# Nanobody variants against an Enterobacterales antirestriction protein

The target was an antirestriction protein from Enterobacterales.

Target sequence: MFRGVCADYSGGVWAFYTLSNGGAFMAPEESDGPWSMFNTLNGNGAEMSAEAAGIAVCLMAYSHHACRAECDAMTEHYYRLCDYALNHPECNAIMHIID

Starting nanobody (VHH), numbered sequentially along the chain: QVQLQESGGGLVQAGGSLRLSCAASGSLSSDTDVGWYRQAPGKEREFVAAIILVGLLALRDSVKGRFTISRDNAKNTVYLQMNSLKPEDTAVYYCAAFEESDYEDYEYWGQGTQVTVSS

Modelled complex:
Amino acid sequence: MFRGVCADYSGGVWAFYTLSNGGAFMAPEESDGPWSMFNTLNGNGAEMSAEAAGIAVCLMAYSHHACRAECDAMTEHYYRLCDYALNHPECNAIMHIID
Amino acid sequence: QVQLQESGGGLVQAGGSLRLSCAASGSLSSDTDVGWYRQAPGKEREFVAAIILVGLLALRDSVKGRFTISRDNAKNTVYLQMNSLKPEDTAVYYCAAFEESDYEDYEYWGQGTQVTVSS
Repeated sequence: MFRGVCADYSGGVWAFYTLSNGGAFMAPEESDGPWSMFNTLNGNGAEMSAEAAGIAVCLMAYSHHACRAECDAMTEHYYRLCDYALNHPECNAIMHIID
Repeated sequence: QVQLQESGGGLVQAGGSLRLSCAASGSLSSDTDVGWYRQAPGKEREFVAAIILVGLLALRDSVKGRFTISRDNAKNTVYLQMNSLKPEDTAVYYCAAFEESDYEDYEYWGQGTQVTVSS
């Protein structure tokens, strides 16, 4: 389930990252500059690094699947990644996309 | 089981436009992640654009402002509108869909459609 949200998402273009707090996320390995993100549900857009884009994607995926699958592991990964994202240099862009 | 079929590729002059379509057979939920990737001869496959979950759009910076990705759930089809095409956009374009289940993750790829941009 965790791997299904992130591990196969990239089709080989995303890297897997583990966090010291036990959380995890995936992000694109390749970046030729900022990625352009736009959330059609809230109308917010932001440019961010590949790492920040991966964090934002995984936060949305963990939240979505935690509600759908009722999985404590997904809920726990959401909170661990959220804590990491709040201390990330691109925190404002990440939080803007997922708001 | 999902099968993806790309269409809309072809030969176009620099500055021109093409619209690629990725039609899915079988049941593909509206929150299935769908993306476009491309591979030029002798190069690694690279990400172009994706629709993630129900509406998060991501585009490679080099195509920002030129390419637009959209989904028509009624037709079970994802589109890549490519404007202001450049010779460096020449590649085989692949559609990919990524689904997860409680027990397995599924990765589906189309056969690809050739896009050639002449100078």

All structures and effects on binding were computed, and none was tested by experiment.

## I51F and L57V

The first variant combined I51F and L57V in the binder's CDR2 and ranked lower than the starting design, which remained the baseline. I51 had no persistent target contact, whereas L57 formed a backbone hydrogen bond with target F38 and lay against target F38 and T40. The variant could not be placed reliably, so neither change could be singled out.

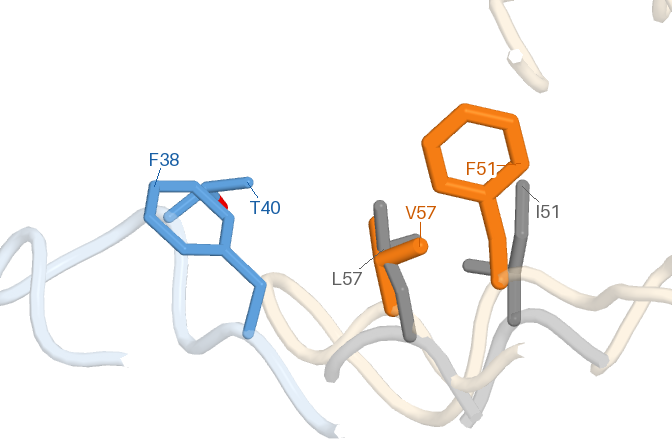
L57V and I51F are shown with target F38 and T40, with old side chains in gray, new ones in orange and target residues in blue. The close-ups each come from a single predicted structure, whose polar contacts are dashed; the discussion ignores those that don't recur across predictions.

## T32A and D105H

Pairing T32A in CDR1 with D105H in CDR3 was predicted to be strongly beneficial, and both changes entered the baseline. Binder residue 32 made no lasting contact in either form. D105 had hydrogen-bonded to the backbone of target G4 but sat near the like-charged target D8. In the shifted pose, H105 rested against target W14 and M26, while binder I52 gained contact with target W35 and binder F98 with target V13. This comparison alone could not apportion the gain.

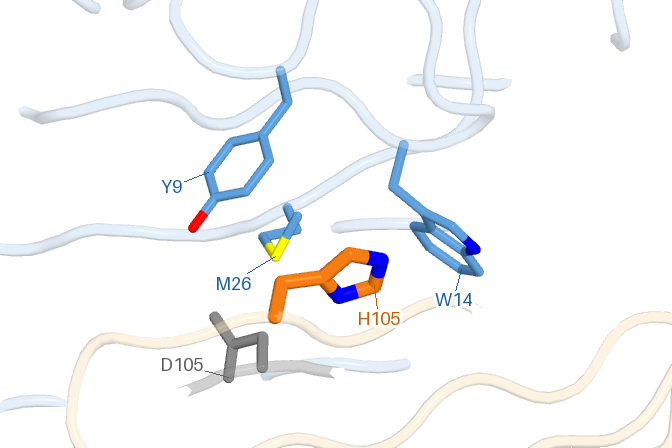
D105H is shown with target Y9, W14 and M26, with the old binder superposed on the new pose.

## H105D

The reversion H105D was predicted to be neutral, and the baseline kept histidine. The aspartate gave up the packing against target W14 and M26 and only grazed target R3 and G4. Because this variant differed from the start by T32A alone, it pointed to that change as the main source of the earlier gain. Direct contacts did not explain this, although alanine may have altered how CDR1 sat.

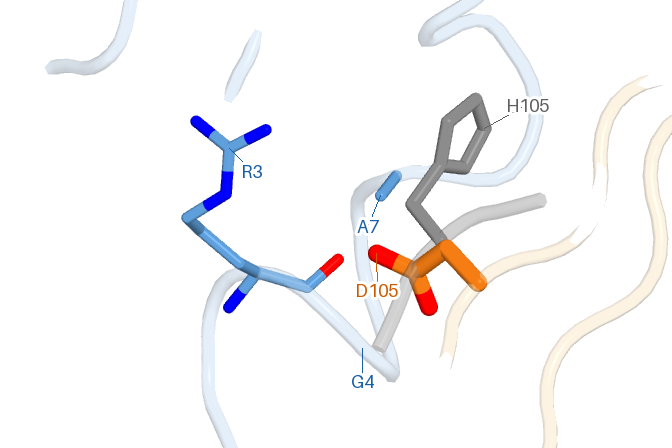
H105D is shown with target R3, G4 and A7, with the old binder superposed on the new pose.

## L59T and E107I

The variant carrying L59T in CDR2 and E107I in CDR3 was inferior by the score and was set aside. T59 kept the backbone hydrogen bond with target S36. Isoleucine could not reproduce the hydrogen bond from E107 to the backbone of target V13. The pose moved, and binder D31 lost its links to target H64 and R68. These polar losses plausibly contributed, although the changes were not separated.

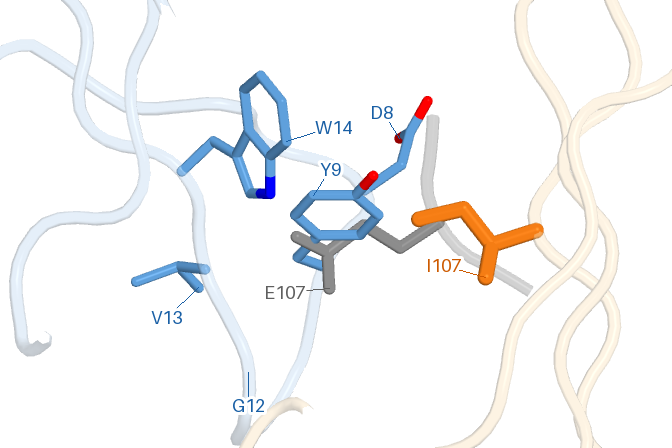
E107I is shown with target D8, Y9, G12, V13 and W14.

## I52D and L59T

Combining I52D with L59T in CDR2 ranked far lower than the baseline. I52 had lain against target W35 and V57, and L59 had paired with the backbone of target S36. No dependable pose emerged. A carboxylate would probably suit the nonpolar patch around I52 poorly, but I52D was not examined alone.

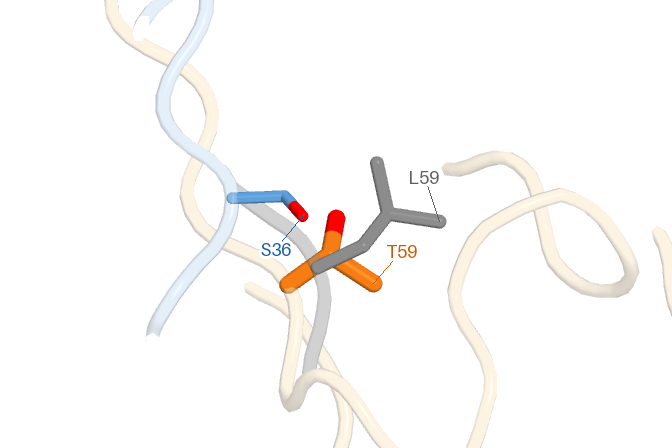
L59T is shown with target S36.

## L56F

The single CDR2 change L56F was expected to reduce affinity sharply and was not retained. Leucine had fitted against target M37 and N39, whereas the phenylalanine variant had no well-defined binding mode. Since both residues are hydrophobic, the likely difficulty was the size and rigid shape of the ring.

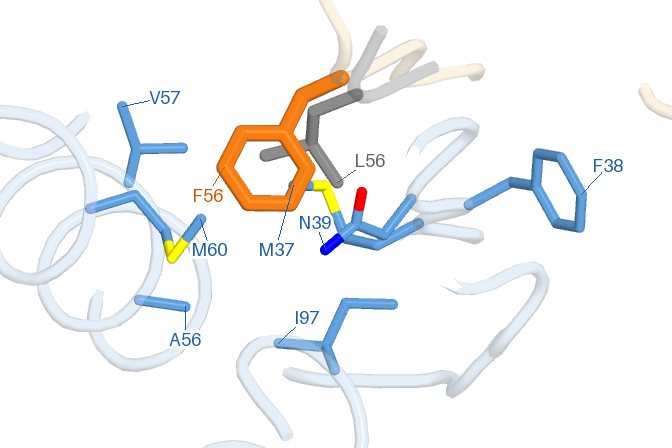
L56F is shown among target residues including M37, N39, V57 and M60.

## L56F and H105M

L56F together with H105M in CDR3 was predicted to be strongly deleterious. The baseline contacts, L56 with target M37 and N39 and H105 with target W14 and M26, could not be followed because the variant's placement was uncertain. L56F had sufficed for a large loss, and methionine evidently did not rescue it.

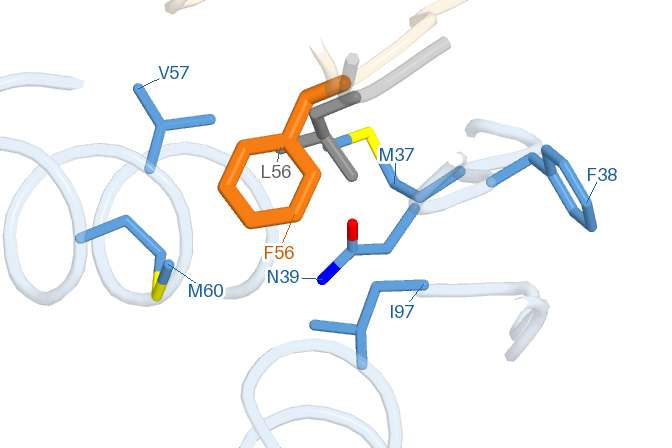
L56F is shown with target M37, F38, N39, V57, M60 and I97.

## H105V

H105V ranked about level with the baseline and was not adopted. Valine touched target Y9 instead of target W14 and M26, and binder E104 came near the like-charged target D8. The similar standing of histidine, aspartate and valine suggested that this CDR3 position was permissive.

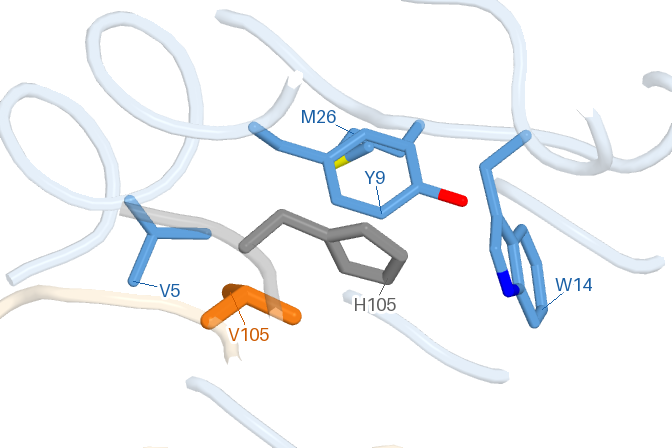
H105V is shown with target V5, Y9, W14 and M26.

## E107K

The CDR3 charge reversal E107K was far inferior by the score. Lysine lost the hydrogen bond to the backbone of target V13 and only brushed target D8. As the pose shifted, binder Y37, F47 and I52 lost interactions with target V13, D32 and W35, respectively. Glutamate can accept a hydrogen bond from a backbone amide and lysine's side chain cannot, which may explain the preference.

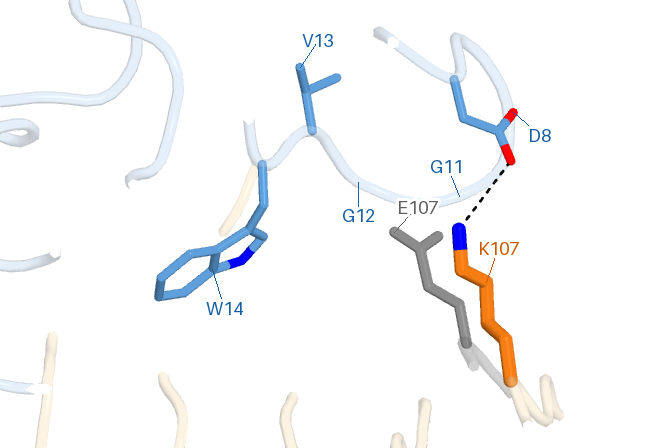
E107K is shown with target D8, G11, G12, V13 and W14.

## D31P

Introducing D31P into the binder's CDR1 was expected to reduce affinity greatly. Aspartate had supplied a hydrogen bond to target H64 and a salt bridge to target R68, while proline made no persistent contact. Binder F47 and R60 also lost hydrogen bonds to target D32 and S31. Both the missing carboxylate and proline's restricted backbone could have contributed.

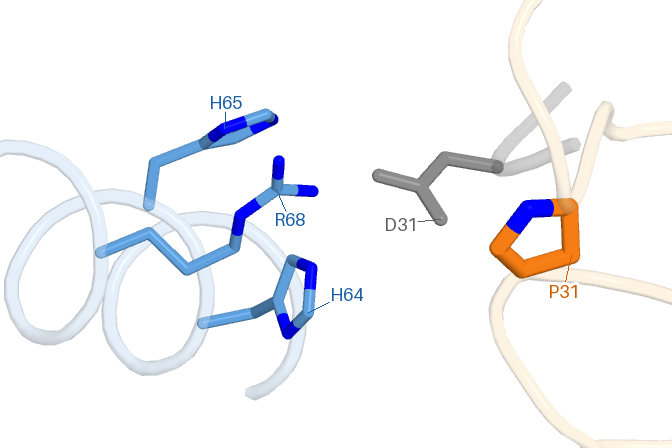
D31P is shown with target H64, H65 and R68.

## L57F and E107M

With L57F in CDR2 and E107M in CDR3, the design ranked far lower, leaving the baseline unchanged. L57 had contacted target F38 and T40, and E107 had bonded to the backbone of target V13. The variant gave no trustworthy pose. Crowding by the ring and loss of the carboxylate were both possible causes.

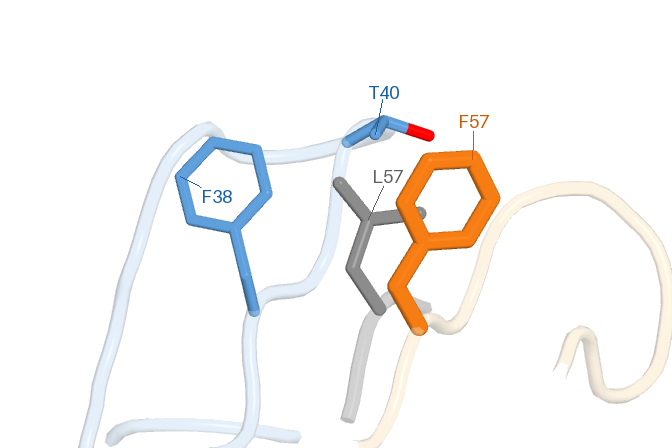
L57F is shown with target F38 and T40.

## F98Y and D102E

Two conservative CDR3 changes, F98Y and D102E, were together predicted to be deleterious. F98 had rested on target V13 and W14, but in the altered pose Y98 only skimmed target Y9 and S10, and binder W109 left target V13. Residue 102 had no stable contact before or after. The added hydroxyl may have suited the nonpolar patch poorly, though an indirect effect of D102E was not excluded.

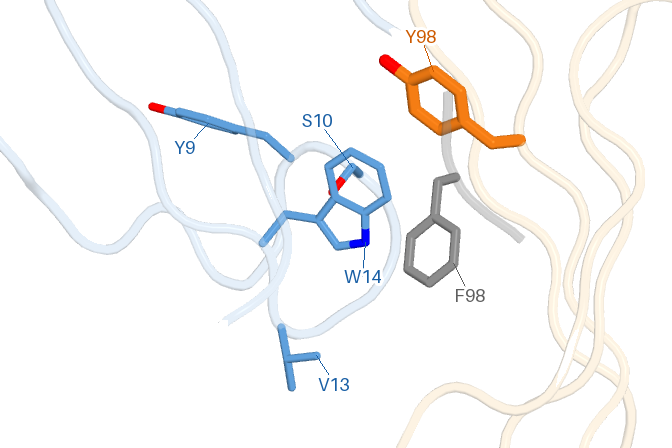
F98Y is shown with target Y9, S10, V13 and W14.

## I52M and L56R

The CDR2 pair I52M and L56R was markedly inferior by the score. I52 had packed against target W35 and V57, and L56 against target M37 and N39. The new contacts could not be assigned with confidence. A long, charged arginine seemed ill suited to this largely hydrophobic surface, but methionine's different shape may also have mattered.

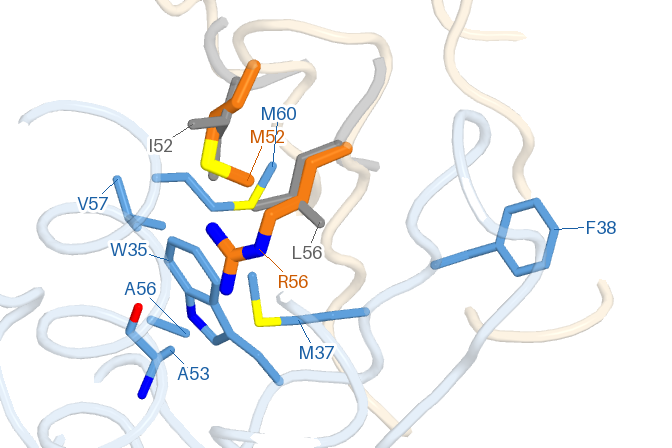
L56R and I52M are shown with target residues including W35, M37, V57 and M60, with the variant superposed on the earlier design's pose.

## G55S

G55S in CDR2 was expected to enhance affinity and became part of the baseline. Serine preserved both hydrogen bonds from the binder backbone to target T40 and added contact with target L41. Elsewhere, binder E100 engaged target R3, while binder D31 lost its links to target H64 and R68. The benefit may have come from added packing or from a less flexible loop.

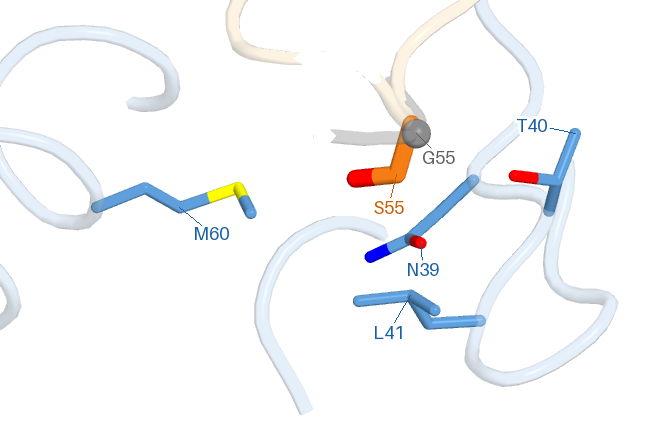
G55S is shown with target N39, T40, L41 and M60.

## L59Y and E100R

The combination of L59Y in CDR2 and E100R in CDR3 ranked lower than the updated baseline. Y59 retained the backbone pairing with target S36. R100 kept a hydrogen bond to target G4 and formed a salt bridge with target D8, but lost glutamate's contacts with target R3. Binder Y37 also left target V13. The new salt bridge apparently did not offset the costs of the pair.

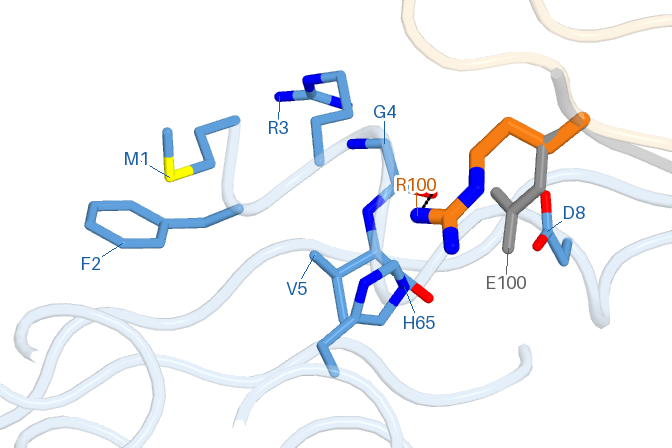
E100R is shown with target residues including R3, G4, D8 and H65.

## S55Y

The predicted effect of S55Y was neutral, so serine stayed. Tyrosine maintained the hydrogen bonds to target T40 and extended the packing from target L41 to target N39 and M60, while binder E100 lost its hydrogen bond to target R3. This CDR2 position appeared to have room for a ring, but the broader contact brought no net advantage.

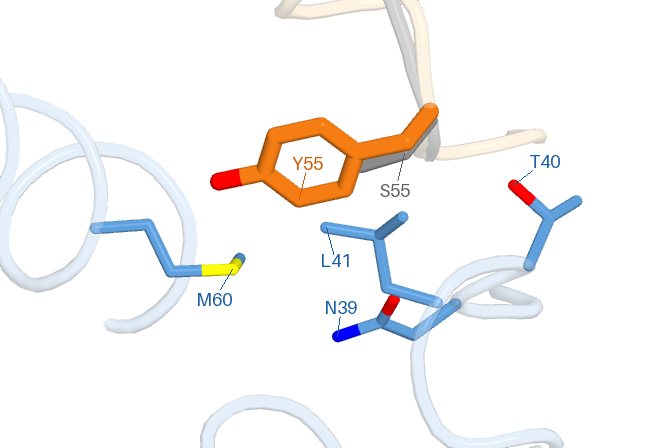
S55Y is shown with target N39, T40, L41 and M60.

## L53K and E100Y

Together, L53K in CDR2 and E100Y in CDR3 were predicted to be highly deleterious. L53 had nestled among target R3, V57, M60 and A61, and E100 had bonded to the backbone of target R3 and G4. The binder moved, and neither replacement held a consistent contact. A hydrophobic contact and a polar one were thus lost at once, leaving their shares unresolved.

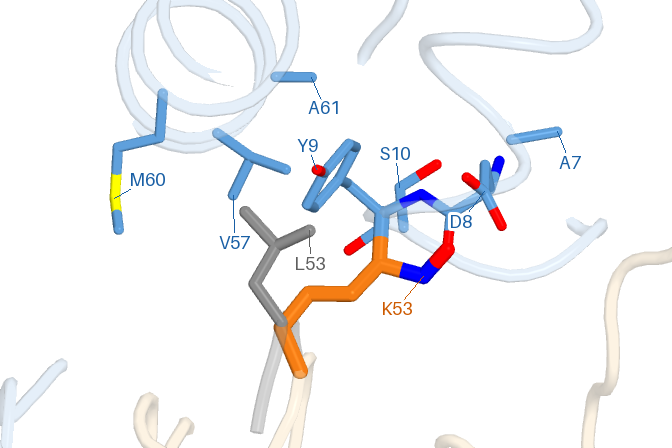
L53K is shown with target residues including D8, V57, M60 and A61.

## D33P

D33P in CDR1 ranked far lower and was not carried forward. Aspartate had hydrogen-bonded to the backbone of target M1 and formed a salt bridge with target R3. Proline kept neither, and in the displaced pose binder F47 and I52 parted from target D32 and W35. As at binder position 31, lost charge and a constrained backbone were both plausible explanations.

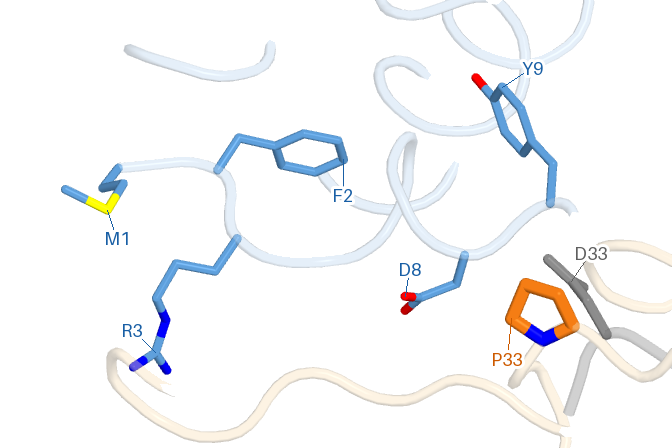
D33P is shown with target M1, F2, R3, D8 and Y9.

## The design with T32A, G55S and D105H

The best design overall carried T32A, G55S and D105H. It ranked far higher than the start, and its interface was predicted with confidence.

Final sequence: QVQLQESGGGLVQAGGSLRLSCAASGSLSSDADVGWYRQAPGKEREFVAAIILVSLLALRDSVKGRFTISRDNAKNTVYLQMNSLKPEDTAVYYCAAFEESDYEHYEYWGQGTQVTVSS

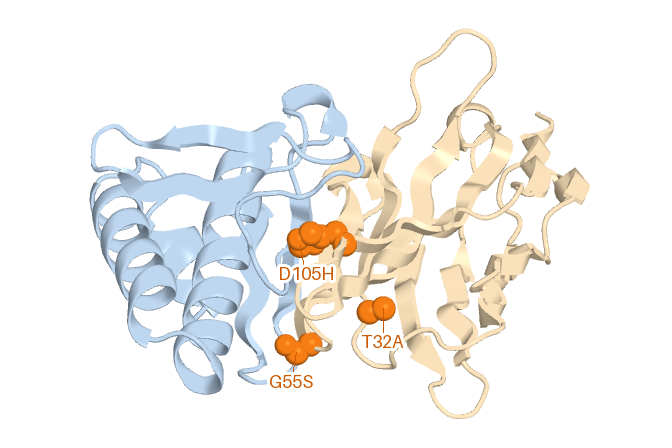
The whole final complex is shown with the target in pale blue, the binder in pale orange and the side chains that differ from the start as orange spheres.

The predictions favored a binder whose CDR2 ran along a target strand, with the backbones of binder S55, L57 and L59 pairing with target T40, F38 and S36. Aliphatic side chains at binder positions 52, 53 and 56 covered the surface formed by target W35, M37, V57 and M60. Serine was preferred to glycine at binder position 55, and tyrosine did about as well as serine. In the framework, binder F47 lay against target W35, while binder R60 and K64 formed salt bridges with target D32 and E47, although these positions were never varied.

Around this core, the models favored acidic residues at binder positions 31, 33 and 100, all of which finally engaged target R3, along with glutamate at 107. The aromatic binder residues Y37, F98 and W109 gathered around target V13. Alanine was preferred to threonine at binder position 32 despite lacking a steady contact, whereas position 105 accepted varied chemistry.

The clearest things to avoid in the binder, each shown by a single change, were phenylalanine at 56, lysine at 107 and proline at 31 or 33. Paired changes argued more tentatively against charged residues at 52, 53 or 56, and against replacing L57 or F98.